# A nanobody against a (2Fe-2S) ferredoxin domain-containing protein

An aspartate projects from a helix of the target, a (2Fe-2S) ferredoxin domain-containing protein from Actinomycetes, and pairs with an arginine of the starting nanobody. Around it lie more acidic residues and a nonpolar stretch of proline, isoleucine and leucine. Every structure and effect described here comes from a computed prediction of the interface, not from measurement.

Target sequence: MTPPTPSRVTLCRDCCCGTPKLPGVDHEAQTTRLQSLVPTRISTCLDACDQANVVVVHPSSAARATGARPVWLGLVNDPEATEDIATWILSGGPGTTPMPPILDLYLFTPPSRRNSP

Starting nanobody: QVQLVESGGGLVQPGGSLRLSCAASGFTIGDHRMTWVRQAPGKGPEWIAVIYSSGITARTDSTKGRFTISRDNAKNTLYLQMTSLKPEDTALYYCAKSVSLYYPGEYRGPGTQVTVSS

Computed backbone of the complex, before any changes:
């Protein structure tokens, strides 16, 4: 039996995400903090520069099997927002634990599948 | 003791503007994540905006940029500037010191009613 994969994040780093175009954001600290708390994958541009910084929260394999889908969060530019996301993931993530309503402030509809890298 | 008291609500015509205030006592608002939340009759709470201790803000896309959160740390007061008000903005608006991810919790005010009607 293959063990289930846990909820995890994809962190956008390229184009506008993680660049000086977003002043006042410590991008290195954000990356390091997420990597220390939750399974984190670094991705190139996700074609959502108007939403930078973008964080995609993936359901666990068990939750995906019941229909949970990735949640796309944009404008994630404060350390406390990063902590909120990590807390959600550590409690089980999409489809396992309700998304904290404060994260609705960051929710957006991703580009179509053909336009996503 | 922690207290939050909202003011500035009322009856306003569509297209109008209001500025809501939230006076805080018992803690320093500049040290905490502060939010505005609204609740319309028969609906669940909707987070409208957040301001972090850093001063970085975020706001719900549902208001299409018409509402702006701010604060005056010297007055220990949080604000919500609302413009181009619509009937769907009718709700009880309250501020909260957000310590819970799911509910404003025990650190919220009683709210101020905003009613948008002709």
């Amino acid at each position: 039996m293959t063990p289930p994969t846990p909820s995890r994040v994809t962190l956008c780093r390229d184009c506008c995400c993680g660049t000086p175009k977003l002043p006042g954001v410590d991008h290195e600290a954000q990356t390091t903090r997420l990597q220390s708390l939750v399974p984190t994958r670094i991705s190139t541009c996700l074609d959502a520069c108007d939403q930078a910084n973008v964080v995609v929260v993936h359901p666990s394999s068990a939750a995906r099997a019941t229909g949970a889908r990735p949640v796309w969060l944009g404008l994630v530019n404060d350390p406390e927002a990063t902590e909120d996301i990590a807390t959600w993931i550590l409690s089980g993530g999409p489809g396992t634990t309700p998304m904290p309503p404060i994260l609705d402030l960051y929710l957006f509809t991703p580009p179509s599948r053909r336009n996503s890298p | 003791q922690v207290q939050l008291v909202e003011s500035g609500g009322g009856l306003v015509q569509p297209g109008g503007s209001l500025r809501l205030s939230c006076a805080a006592s018992g803690f320093t608002i500049g040290d905490h994540r502060m939010t505005w939340v609204r609740q319309a009759p028969g609906k669940g709470p909707e987070w409208i905006a957040v301001i972090y201790s850093s001063g970085i803000t975020a706001r719900t896309d549902s208001t299409k940029g018409r509402f702006t959160i701010s604060r005056d740390n010297a007055k220990n007061t949080l604000y919500l500037q609302m413009t181009s008000l619509k009937p769907e903005d009718t709700a009880l608006y309250y501020c909260a010191k957000s310590v819970s991810l799911y509910y404003p919790g025990e650190y919220r005010g009683p709210g101020t009613q905003v009613t948008v009607s002709s």

Numbering runs sequentially along each chain and follows no antibody scheme. That aspartate is target D84, and its partner is binder R33 in CDR1. The binder's CDR2 faces target N77, D78, E80, L105 and Y106, while CDR3 reaches target D84, T87 and the prolines around P100. Binder W47, in the framework, rests on target P101, I102 and L105.

## L101->E

The starting design is the current lead, and its CDR3 residue L101 lies against target D84, T87 and P100. Replacing it with glutamate is computed to be strongly unfavorable. No reliable pose emerges, plausibly because a negative charge now sits beside target D84.

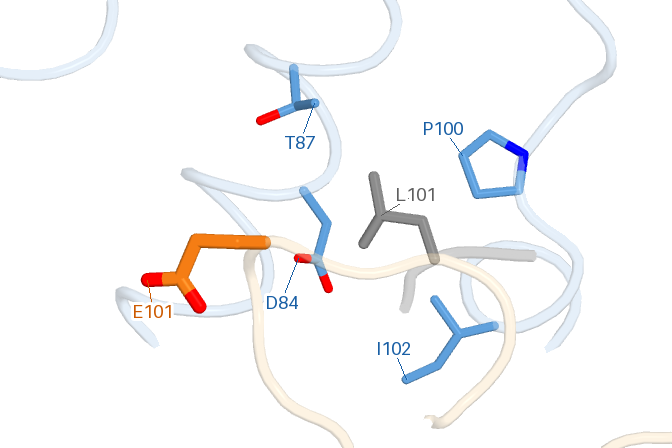
Binder L101->E laid onto the earlier pose, with the old side chain in gray, the new one in orange and target D84, T87, P100 and I102 in blue. Only one of the repeated predictions is pictured each time, with dashes for its possible hydrogen bonds; a bond that most other predictions lack is treated as absent in the text.

## R33->Y and A58->S

Binder R33 forms the salt bridge with target D84 and touches target E80 and I102, while binder A58 meets target Y106. The candidate with tyrosine and serine in their places is computed to be highly unfavorable and cannot be placed with confidence. Loss of the salt bridge is a likely cause, although the pair does not separate the two effects.

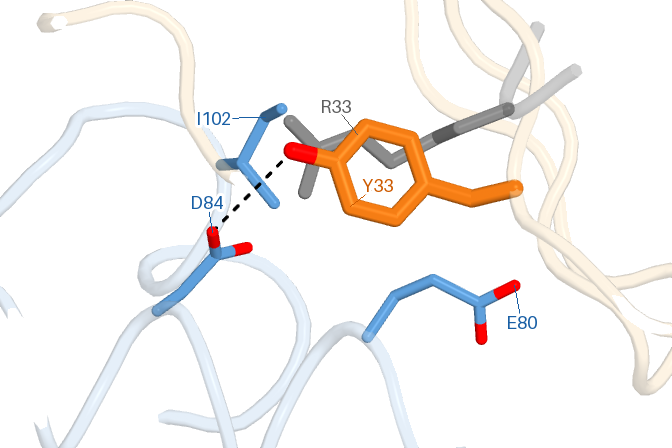
Binder R33->Y beside target E80, D84 and I102.

## L101->P

Proline replaces binder L101, the leucine touching target D84, T87 and P100. This is computed to be favorable, and the candidate becomes the current lead.

Binder P101 keeps contact with target D84 and P100, gives up T87 and gains a backbone-to-backbone hydrogen bond with target I102. Proline has no amide hydrogen to donate, so its carbonyl must be the acceptor. Its ring restricts the backbone and may hold CDR3 in a shape that presents that carbonyl to the target.

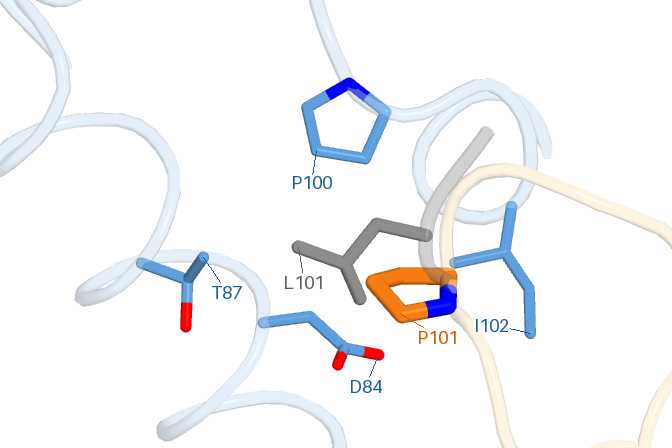
Binder L101->P among target D84, T87, P100 and I102.

## A58->F

Binder A58 in CDR2, whose methyl group rests on target Y106, becomes phenylalanine. The computed effect is strongly unfavorable, with no dependable pose. Two aromatic rings can pack well together, but there is probably too little room here for a second one.

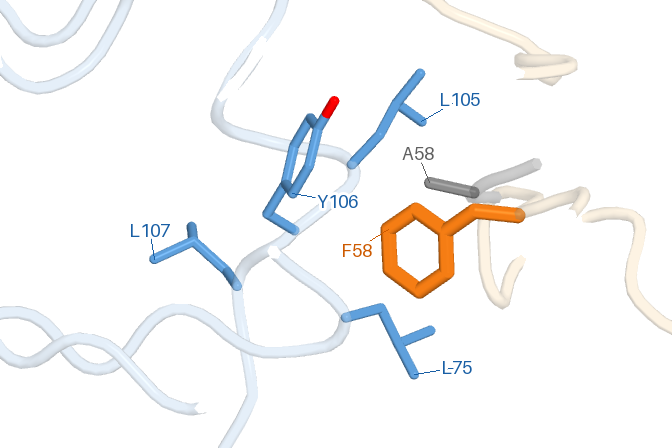
Binder A58->F near target L75, L105, Y106 and L107.

## Y102->F

In the current lead, Y102 of CDR3 lies against target P100 and P101. Removing its hydroxyl by a change to phenylalanine is computed to be neutral, so tyrosine stays. The new ring keeps the contact with target P100, though not P101, and the result suggests that the hydroxyl contributes little.

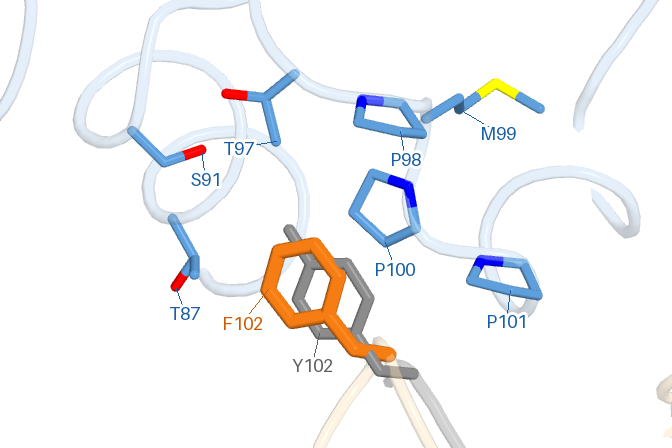
Binder Y102->F with target T87, S91 and the stretch from T97 to P101.

## R59->V

Valine takes the place of binder R59, a CDR2 residue that only grazes target L105. The candidate is computed to be about level with the current lead and is not kept. Valine makes the same marginal contact, and binder T60 now also meets target L105. Position 59 seems too peripheral for its charge to matter much.

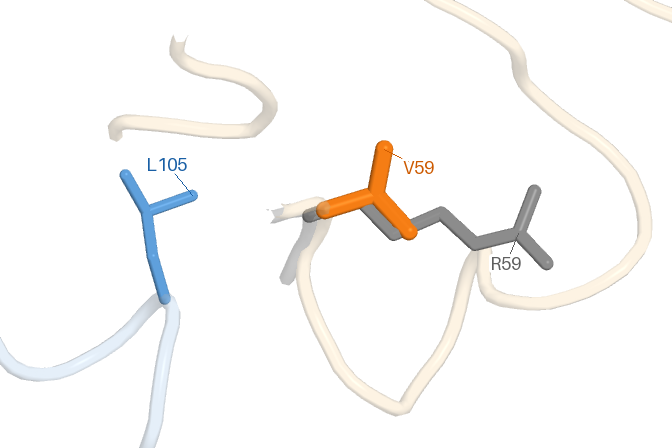
Binder R59->V next to target L105.

## Y102->R

Arginine replaces binder Y102, the ring covering target P100 and P101. This replacement is computed to be very unfavorable, and the pose becomes uncertain. A flexible, charged chain is probably a poor substitute for an aromatic face against proline rings.

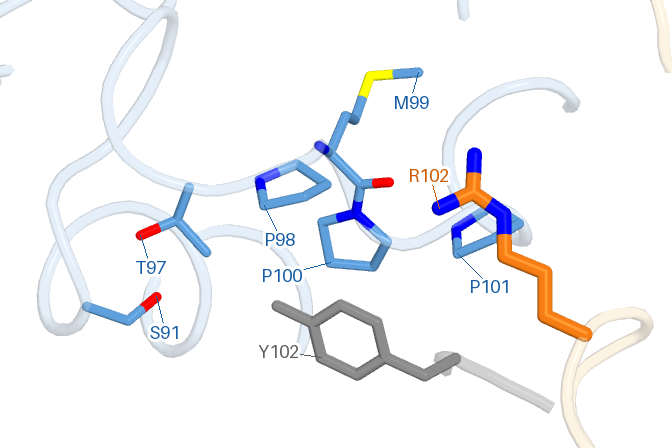
Binder Y102->R laid onto the earlier pose, near target P98, P100 and P101.

## Y102->A

Binder Y102 is next cut back to alanine, removing the ring that meets target P100 and P101. A strongly unfavorable effect is computed, again without a reliable pose. Since phenylalanine is tolerated, the ring itself appears to be what this position contributes.

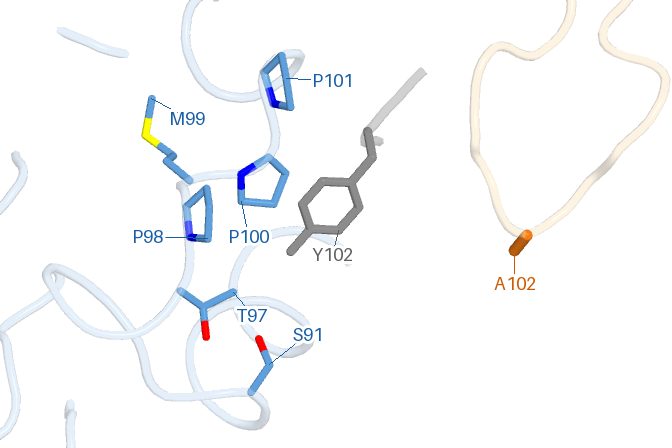
Binder Y102->A laid onto the earlier pose, with target S91 and T97 through P101.

## S54->D

Binder S54 in CDR2 hydrogen-bonds to target D78. Changing it to aspartate is computed to be unfavorable, and no confident arrangement of the chains results. The likely reason is that a hydroxyl able to donate to the target's carboxylate gives way to a group that repels it.

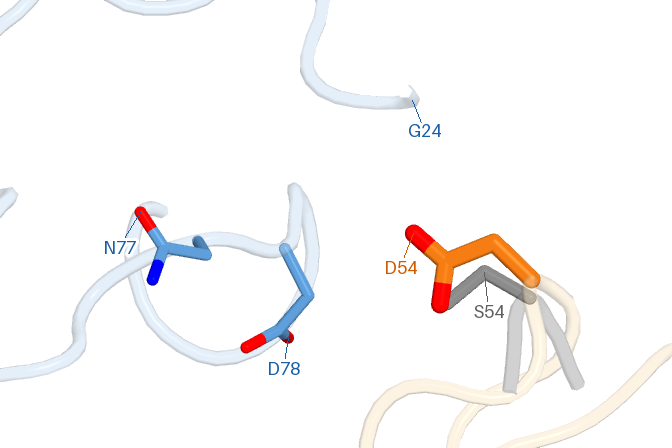
Binder S54->D near target G24, N77 and D78.

## T35->K and A58->F

This candidate puts lysine at binder T35, a CDR1 residue that brushes target I102, and phenylalanine at binder A58, which touches target Y106. Together they are computed to be highly unfavorable, leaving no trustworthy pose. A58->F already causes a large setback alone, so little can be concluded about the lysine.

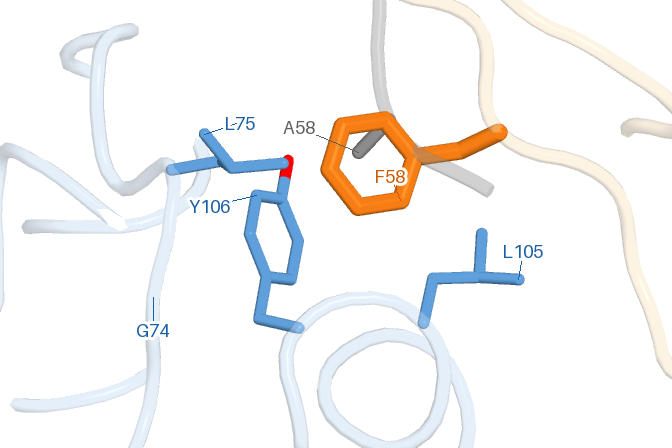
Binder A58->F with target G74, L75, L105 and Y106.

## S98->Y and P101->Y

Two CDR3 residues become tyrosine: binder S98, which has no consistent target contact, and binder P101, which touches target D84 and P100 and bonds to the backbone of target I102. The pair is computed to be strongly unfavorable, and its placement is unresolved. Two large rings and the loss of proline may reshape the loop, but neither replacement can be singled out.

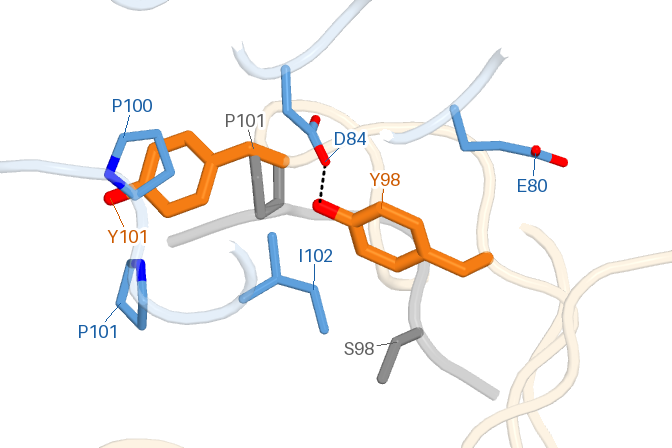
Binder S98->Y and P101->Y with target E80, D84, P100, P101 and I102.

## I56->E and P101->Y

Binder I56 in CDR2, which lies against target N77 and D78, becomes glutamate. Tyrosine again replaces binder P101, the partner of target D84, P100 and I102. The outcome is computed to be very unfavorable, with no dependable pose. Glutamate may be repelled by target D78, though the tyrosine shared with the previous candidate could equally be responsible.

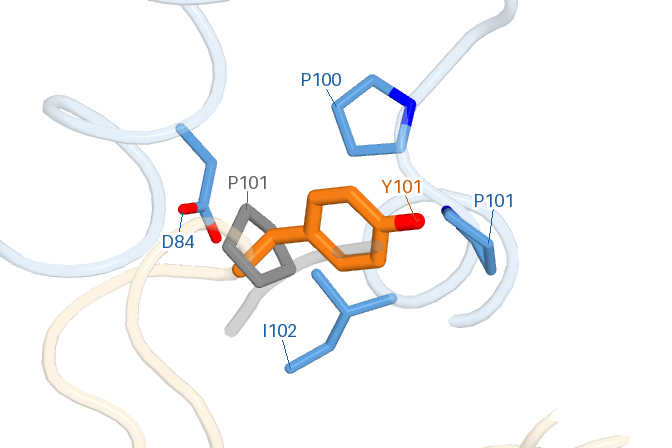
Binder P101->Y beside target D84, P100, P101 and I102.

## P101->I

Isoleucine replaces binder P101, which contacts target D84 and P100 and makes the backbone hydrogen bond to target I102. The change is computed to be unfavorable, so proline remains.

Isoleucine touches target D84, T87, P100 and I102 but, like the original leucine, lacks the backbone bond. Loop geometry therefore seems to matter more here than broader side-chain contact.

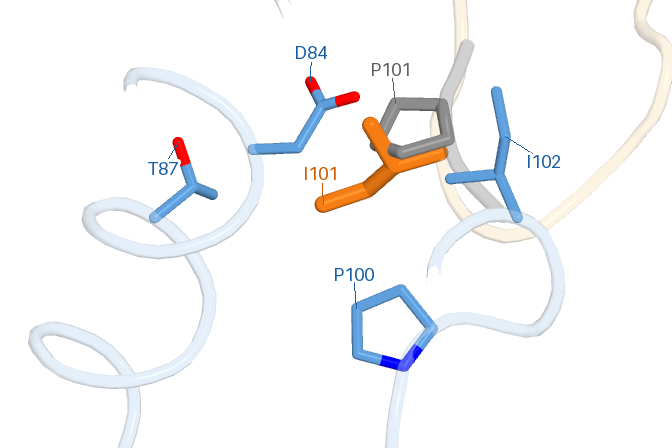
Binder P101->I among target D84, T87, P100 and I102.

## R59->I and Y102->W

Binder R59, at the fringe of target L105, becomes isoleucine, and binder Y102, on target P100 and P101, becomes tryptophan. The computed effect is neutral, and the current lead stands. Isoleucine still only skims target L105, while tryptophan meets target T97 and P100. This fits a tolerant position 59 and a position 102 that accepts different aromatic rings, although offsetting effects cannot be excluded.

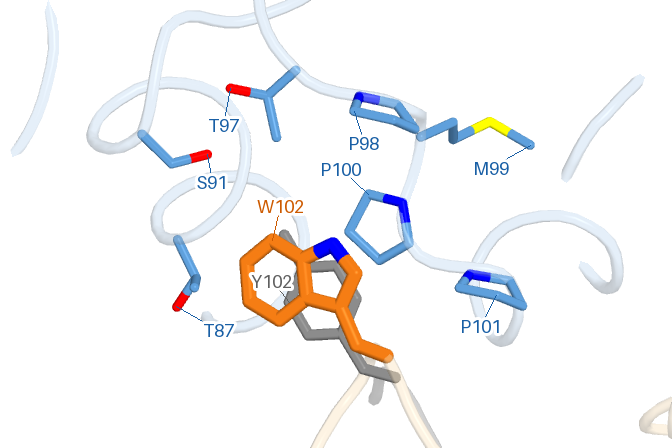
Binder Y102->W with target T87, S91 and T97 through P101.

## R33->D

Aspartate reverses the charge of binder R33, which pairs with target D84 and lies along target E80 and I102. The reversal is computed to be strongly unfavorable, and the nanobody has no reliable placement. An acid between target E80 and D84 presumably turns attraction into repulsion.

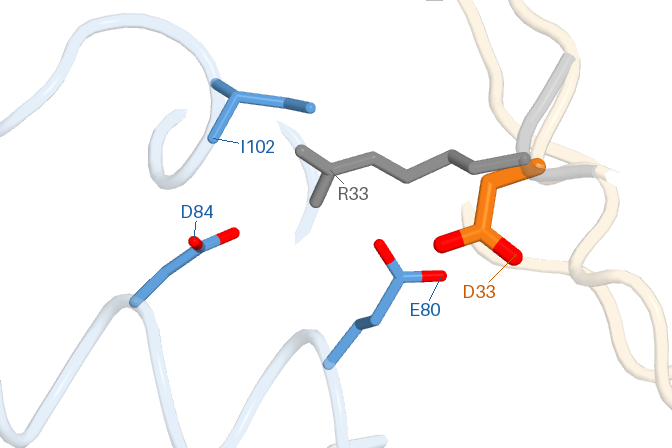
Binder R33->D laid onto the earlier pose, beside target E80, D84 and I102.

## R33->A

Alanine at binder R33 removes both the charge that meets target D84 and the long chain touching target E80 and I102. This too is computed to be highly unfavorable, with the pose left uncertain. Because alanine adds neither bulk nor a repelling charge, the arginine appears to make a real contribution of its own.

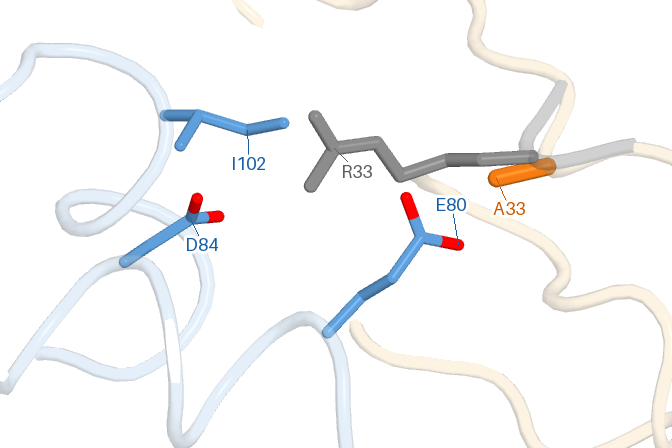
Binder R33->A laid onto the earlier pose, with target E80, D84 and I102.

## Y52->M

Binder Y52 in CDR2 rests on target D78 and E80 and hydrogen-bonds to target Y106. Methionine in its place is computed to be favorable, and the current lead now carries Y52->M along with L101->P.

The methionine contacts target L75, N77, D78 and Y106, and its surroundings shift. Binder R33 gains a salt bridge with target D78, a backbone hydrogen bond to target E80 and a hydrogen bond to target Y106. Meanwhile binder S54 and I56 lose their contacts with target D78, and binder A58 leaves target Y106. A slim, flexible side chain may fit better than the rigid ring and leave room for the arginine.

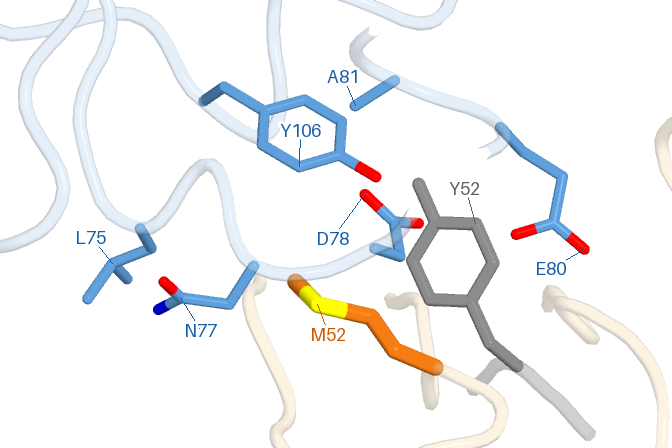
Binder Y52->M among target L75, N77, D78, E80, A81 and Y106.

## S98->Y

In the current lead, S98 lightly touches target I102. Tyrosine here, now as the only replacement, is computed to be strongly unfavorable. The ring makes fuller contact with target I102, so the contacts do not explain the result. Its bulk may disturb the shape of CDR3.

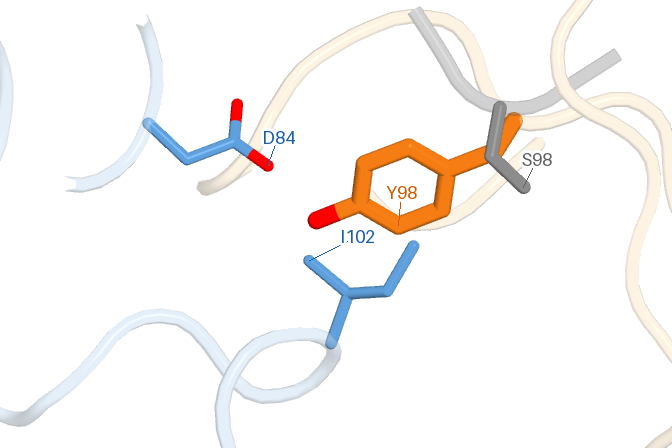
Binder S98->Y near target D84 and I102.

## I56->N and G105->L

Binder I56, now against target L22 and N77, becomes asparagine. Binder G105, a CDR3 residue with no regular target contact, becomes leucine. The combination is computed to be favorable and becomes the current lead.

Binder N56 touches and hydrogen-bonds to target D78, and binder S54 recovers its own bond to that residue. Binder M52 gains contact with target E80, and binder A58 with target L105. Binder R33 gives up its recently acquired bonds to target D78, E80 and Y106, which suggests they are dispensable.

An amide donor suits an acidic loop, making asparagine a plausible source of the gain. The new leucine still makes no regular contact, but it could act through the conformation of CDR3, so the credit belongs to the pair.

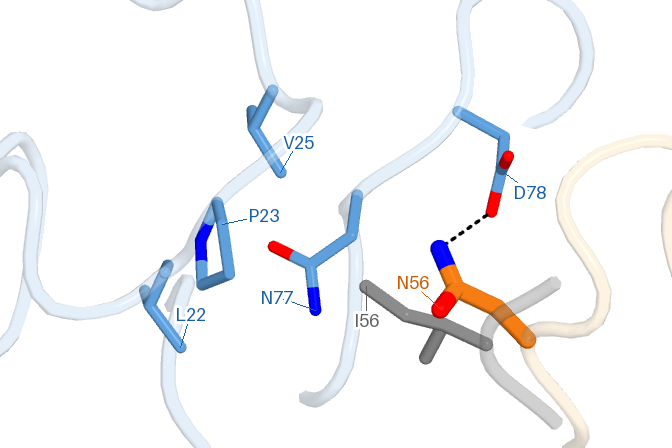
Binder I56->N with target L22, P23, V25, N77 and D78.

## The design with Y52->M, I56->N, L101->P and G105->L

This last candidate is the best overall and is computed to be far more favorable than the start. Its interface is predicted with moderate confidence, and whether it binds in reality is unknown.

Final nanobody: QVQLVESGGGLVQPGGSLRLSCAASGFTIGDHRMTWVRQAPGKGPEWIAVIMSSGNTARTDSTKGRFTISRDNAKNTLYLQMTSLKPEDTALYYCAKSVSPYYPLEYRGPGTQVTVSS

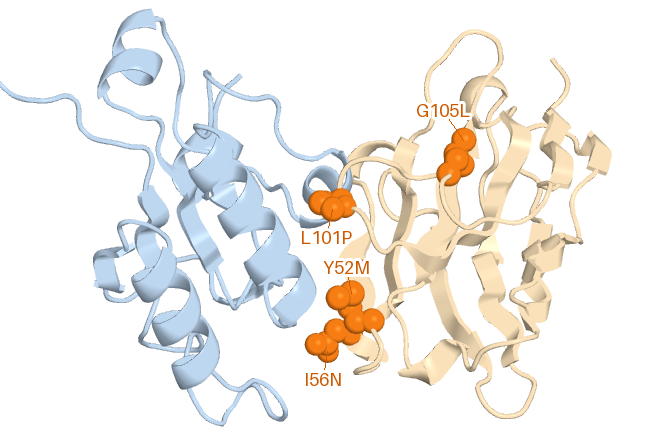
The whole final complex, with the target in pale blue, the binder in pale orange and the side chains that differ from the start as orange spheres.

## What the target wants from a binder

The predictions favor arginine at binder position 33, paired with target D84 and lying along target E80 and I102. In CDR3 they favor proline at binder 101, with its backbone bonded to target I102, and an aromatic ring at binder 102 against target P100. Tyrosine and phenylalanine serve about equally there, and tryptophan appears acceptable.

In CDR2, the predictions prefer methionine to tyrosine at position 52. The best design offers target D78 neutral hydrogen-bond donors, binder S54 and N56, although the asparagine is assessed only together with G105->L. Alanine suits binder 58, against target L105 and Y106, while binder 59 tolerates the nonpolar replacements tried. Binder W47 and V50 cover the nonpolar patch of target P101, I102 and L105, and binder T60 hydrogen-bonds to target D104, but these positions are never varied, so their preferences remain open.

The predictions argue against acids at binder 33, 54 and 101, all of which face target carboxylates. They also disfavor large rings at binder 58 and 98, giving up the proline at 101, and removing either the arginine at 33 or the aromatic ring at 102.